Client: My target is an antitermination protein from Serratia. What chemical problem does its site pose?

Consultant: The site mixes oily and aromatic side chains with charged and polar ones, spread over helices and loops. Covering the oily surface is generally favorable, but any polar group that loses its water along the way needs a new partner.

Client: Here is the target sequence: MRDMYEVLSRWGAWARDNKGVGYSSIAAGFKGLLPPQSNGKQACSDNDGLMIDGCIAKLFKFEPEEYELVIRHHYYGQSIRSIARGWKCSDGTVRKKMQAAEGFVGGCLAMLDVKMDMD

And here is the starting minibinder, 71 residues long: SIKELEKELAEIIEELKELMDEGFLSPFEKNVLERIANAKNDEEREELLKKGIKVFKKRYEIELLFKEAMQ

What is the evidence for each change?

Consultant: Both the structures of the complexes and the effects on binding are computed, not measured. Each step changes the binder and is compared with the running best, initially your starting design.

Client: Explain what P27V does to binding.

Consultant: It leaves predicted binding about the same. The proline, in the binder's second helix, rests against target F60 and Y67. Valine keeps Y67 and exchanges F60 for target Y23 and A27. Nearby, binder F24 picks up target F60, and binder S26 gives up target A57 for a hydrogen bond to target D53. The gains and losses seem to cancel, and the starting design stays.

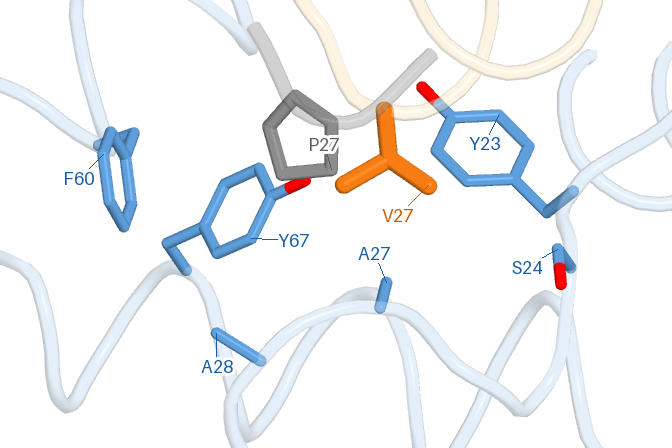
P27V is shown with target Y23, S24, A27, A28, F60 and Y67, the old side chain in gray, the new one in orange and the target's residues in blue. Here and below, any dashes link polar atoms that lie close in one sampled model; the discussion ignores those that don't recur across predictions.

Client: Would S1G be considered an affinity-maturing change?

Consultant: No, predicted affinity stays flat. This is the loop at the binder's N-terminus, where neither serine nor glycine holds on to the target. A contact appears between binder F24 and target K61 without evident benefit, and the change is not kept.

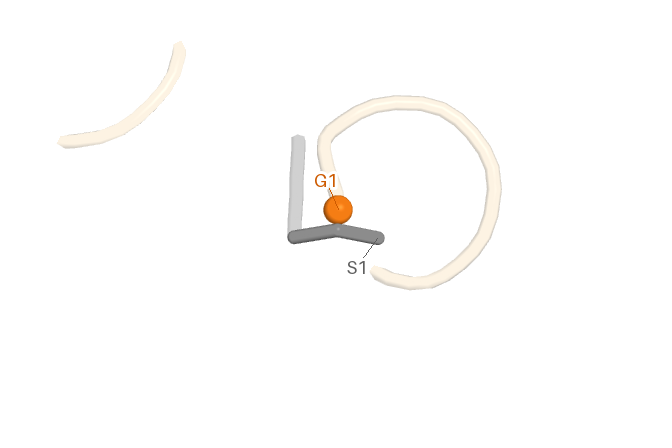
S1G is shown, with no target residue near enough to draw.

Client: Is M20N neutral as far as binding goes?

Consultant: Yes, it is modelled as neutral. Position 20, in the binder's first helix, makes no lasting target contact with either side chain, which may be why replacing an oily group with an amide matters little. Elsewhere, binder F24 meets target K61 and binder I62 leaves target L112. The starting design remains the running best.

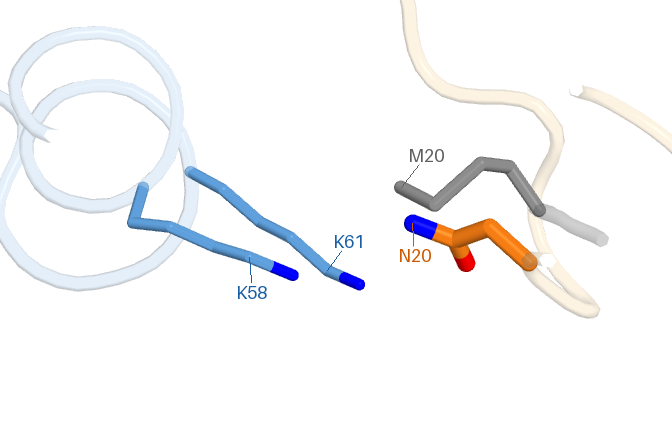
M20N is shown with target K58 and K61.

Client: What does P27V+E63F do to binding?

Consultant: It impairs predicted binding. E63, in the binder's third helix, lies against target K58 and forms a salt bridge with it, whereas phenylalanine finds no stable partner. The binder shifts, its residue 27 moves from target F60 and Y67 to I71, and binder F66 loses target M111. Since P27V alone is neutral on this same design, E63F is the likely cause, plausibly through the lost charge pair. Neither change is kept.

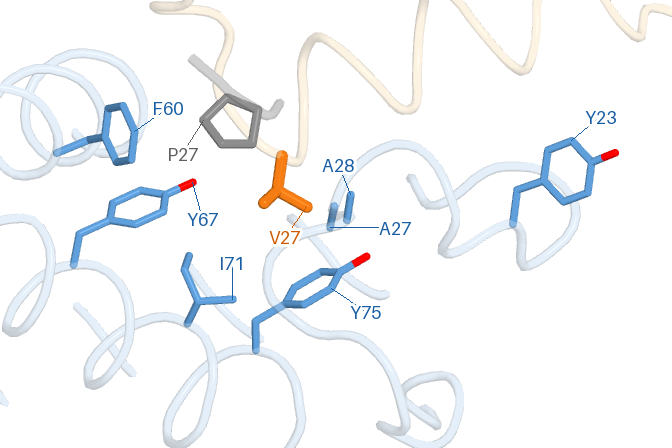
P27V, from P27V+E63F, is shown with target residues including F60, Y67, I71 and Y75.

Client: Would S26T count as maturing affinity?

Consultant: Yes, it is predicted to mature affinity. The serine, in the loop before the binder's second helix, touches target A57. Threonine keeps that contact and also lies against target D53 and hydrogen-bonds to it. Its hydroxyl and added methyl probably suit a spot where an acid adjoins a small hydrophobic residue.

The binder also settles differently. Its F24 now covers target A57, F60 and Y67, while its P27 leaves target F60 and Y67 and its F28 leaves target Y23. The S26T design becomes the running best.

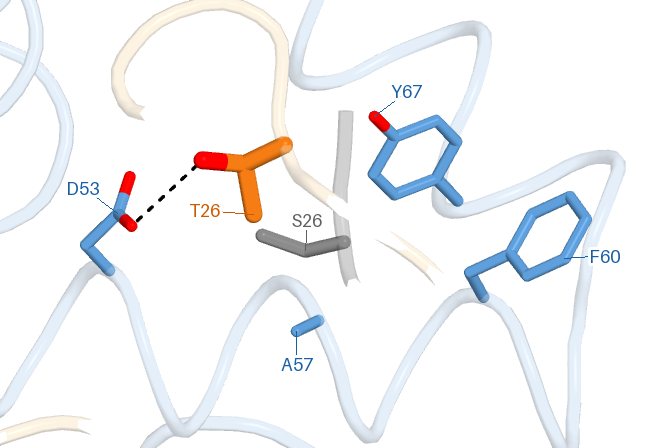
S26T is shown with target D53, A57, F60 and Y67.

Client: Is F66V a neutral change?

Consultant: No, it is predicted to be detrimental. From the binder's third helix, F66 spreads across target C55, K58, C108, M111 and L112, a largely hydrophobic patch when you include the lysine's carbon chain. Valine reaches only K58 and L112 there. It is still oily but apparently too short for the patch, so phenylalanine stays.

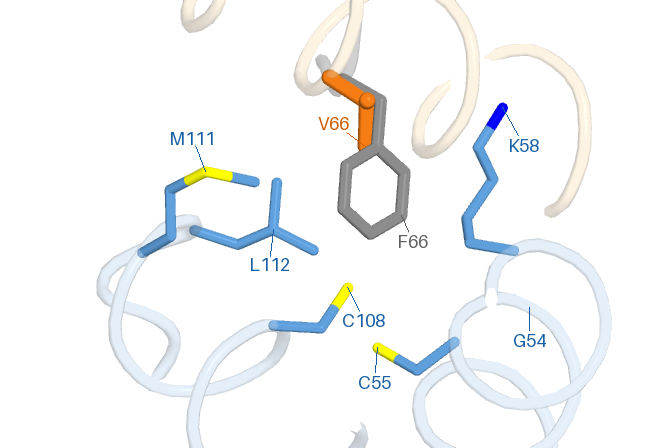
F66V is shown with target G54, C55, K58, C108, M111 and L112.

Client: Explain how L65A affects binding.

Consultant: It weakens modelled binding. Leucine and alanine at this third-helix position both just graze target L112, so the local contacts don't explain the loss. Farther away, binder P27 loses target I71 and Y75, and binder F28 trades target A15 for V21. The effect may be indirect, through how the binder sits. Leucine is retained.

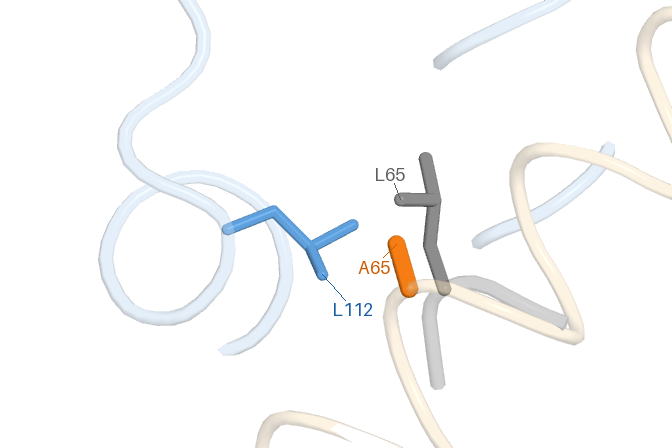
L65A is shown with target L112.

Client: Would N31Y+M70I be considered affinity-maturing?

Consultant: No, it sharply erodes predicted affinity. Beforehand, N31 in the binder's second helix brushes target N18 and Y75, and M70 in its third helix leans on target F62. Afterward the binder cannot be placed reliably, so there are no new contacts to interpret. A bulky tyrosine could crowd the interface, or a branched isoleucine could fit less well than flexible methionine, but this step cannot separate them. Both are dropped.

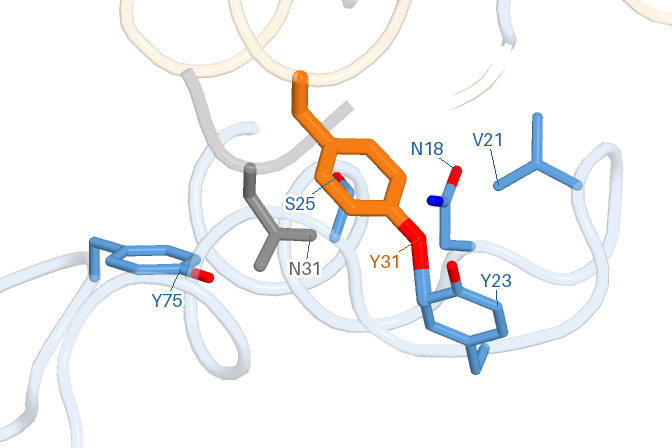
N31Y, from N31Y+M70I, is shown with target N18, V21, Y23, S25 and Y75.

Client: As far as binding goes, is P27Y neutral?

Consultant: No, it is computed to be strongly detrimental. In the running best, binder P27 nestles against target I71 and Y75. Tyrosine instead reaches target Y23, A27, A28, F30 and Y67, while binder F24 loses target Y67 and binder F28 loses target A15. The large ring seems to gain its contacts at its neighbors' expense, so touching more surface need not mean fitting better. It is not kept.

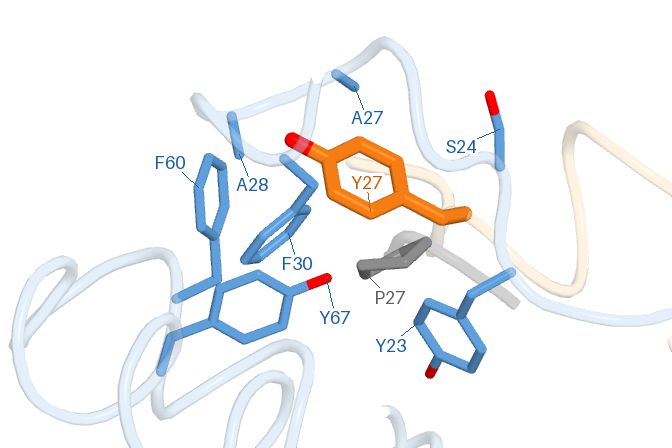
P27Y is shown with target residues including Y23, A27, A28, F30 and Y67.

Client: Tell me what F66G does to binding.

Consultant: It impairs binding in the prediction. Glycine has no side chain to offer the patch around target C55, C108 and L112, and the phenylalanine's contacts disappear. Glycine also tends to loosen helices, though the valine result suggests that lost coverage is a common cause. A new contact between binder N31 and target K19 does not compensate, and binder F66 stays.

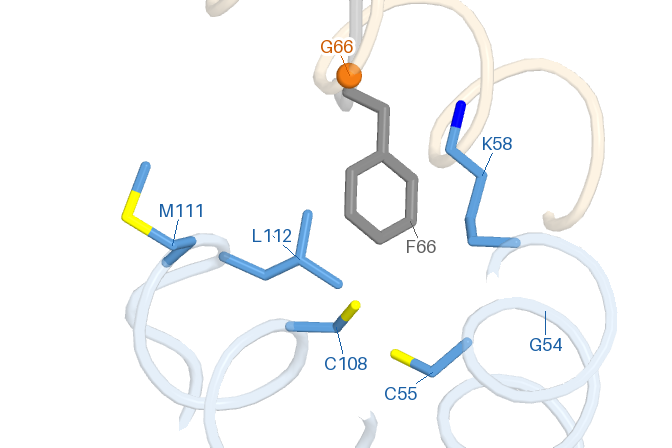
F66G is shown with target G54, C55, K58, C108, M111 and L112.

Client: Does L48Q mature affinity?

Consultant: No, expected affinity stays about level. In the running best, this third-helix leucine has no persistent target contact, and glutamine only skims target Y23. A hydrogen bond from binder K51 to target N18 goes missing with no clear cost. Position 48 seems peripheral, and the change is not carried forward.

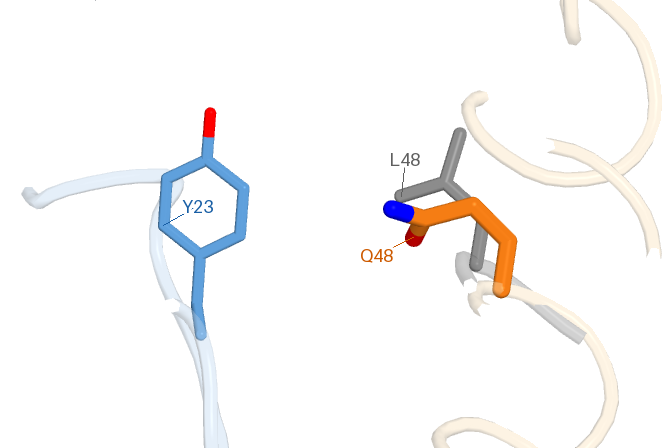
L48Q is shown with target Y23.

Client: Is K54Q neutral for binding?

Consultant: No, it is predicted to be detrimental. Neither lysine nor glutamine at this third-helix position engages the target consistently, so the contacts offer no explanation. Removing a positive charge might weaken longer-range attraction to the target's acidic residues, but that is conjecture. The lysine stays.

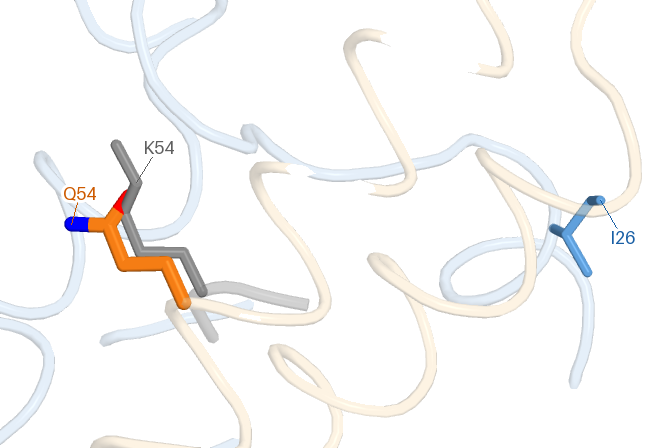
K54Q is shown with target I26.

Client: Explain what P27V does to binding with S26T in place.

Consultant: It enhances predicted binding. Valine keeps the proline's contacts with target I71 and Y75 and adds a hydrogen bond from its backbone to target Y67. Proline lacks a backbone NH, so valine may help by supplying one while staying compact and hydrophobic. The same change is neutral in the starting design, which suggests that it depends on how the binder sits after S26T. The running best is now S26T+P27V.

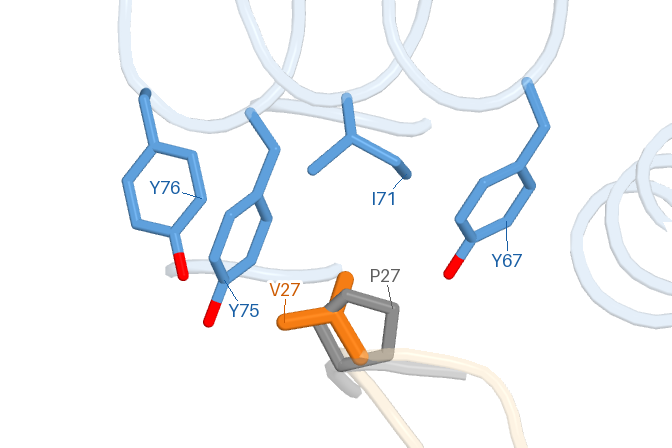
P27V is shown with target Y67, I71, Y75 and Y76.

Client: Would F28I be an affinity-maturing change?

Consultant: No, modelled affinity falls steeply. F28, in the binder's second helix, fits against target W14, A15, L50 and D53. Isoleucine keeps the others but loses L50. Binder V27 also loses target I71 and its hydrogen bond to target Y67, and binder F66 loses target C55. The flat ring probably seats the whole interface in a way that a smaller, branched side chain cannot. Phenylalanine is retained.

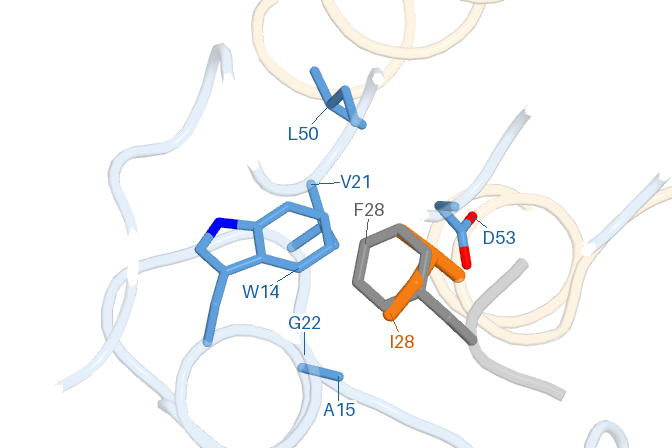
F28I is shown with target W14, A15, V21, G22, L50 and D53.

Client: Is R35S+K51R neutral as far as binding goes?

Consultant: No, it is predicted to be beneficial. R35, in the binder's second helix, hydrogen-bonds to target N18, and the smaller serine sits against target V21 instead. In the third helix, K51 has no regular partner, but arginine there takes over the bond to target N18 and forms a salt bridge with target D46. Its broad, charged end is well suited to serving an amide and an acid together.

Binder N31 also gains a hydrogen bond to target Y75, and binder K54 a salt bridge to target D46. Neither change appears alone, so the credit belongs to the pair, and both join the running best.

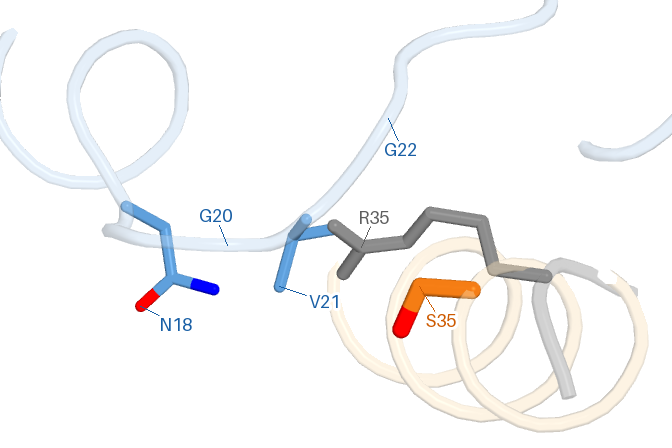
R35S, from R35S+K51R, is shown with target N18, G20, V21 and G22.

Client: What does T26K do to binding?

Consultant: It greatly impairs predicted binding. The binder's loop threonine hydrogen-bonds to target D53 and fits against both it and target A57, while lysine keeps no hold on the target. The binder shifts, its V27 loses target Y67 and I71, and its F28 loses target W14. Target D53 pairs with binder R59 instead. Despite its complementary charge, lysine is probably too long for a spot that accommodates serine and threonine. The change is dropped.

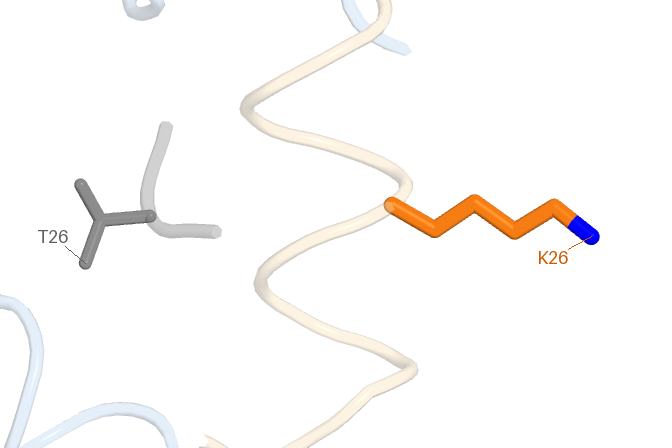
T26K is shown with the old binder laid onto the new pose and no target residue near enough to draw.

Client: Which design comes out best overall?

Consultant: The one carrying S26T+P27V+R35S+K51R. It is predicted to bind far better than the starting design, and its interface is modelled with confidence. Its sequence is: SIKELEKELAEIIEELKELMDEGFLTVFEKNVLESIANAKNDEEREELLKRGIKVFKKRYEIELLFKEAMQ

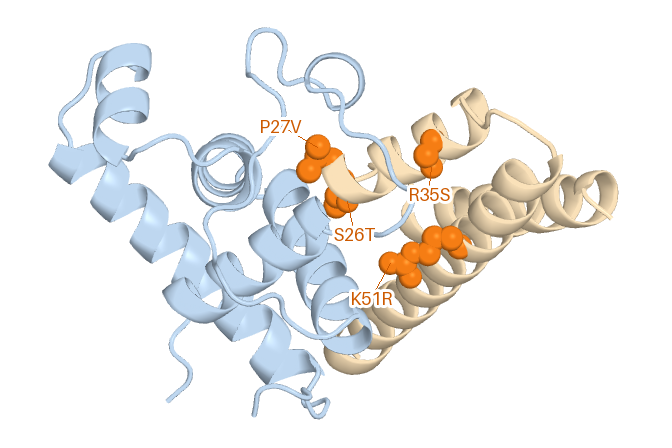
The whole final complex is shown with the target in pale blue, the binder in pale orange and the side chains that differ from the start as orange spheres.

Client: So what does this target want from a binder?

Consultant: The predictions favor aromatic anchors at binder F28, against target W14, A15 and L50, and at binder F66, against target C55, C108 and L112. Binder F24, V55 and I62 add hydrophobic cover, though no step changes them.

They also favor compact residues where the binder's second helix begins. Threonine at 26 offers a hydroxyl to target D53. With it in place, valine at 27 meets target I71 and Y75 while its backbone bonds to target Y67.

Around these, the favored charges complement the target's: binder R51, introduced together with S35, and binder K54 face target D46, while binder E63 faces target K58.

The predictions argue against shrinking either anchor, putting a long lysine at binder position 26 or a bulky ring at 27, and removing the charge at 54 or, probably, 63. They also disfavor L65A and the combination N31Y+M70I, for reasons the contacts leave open.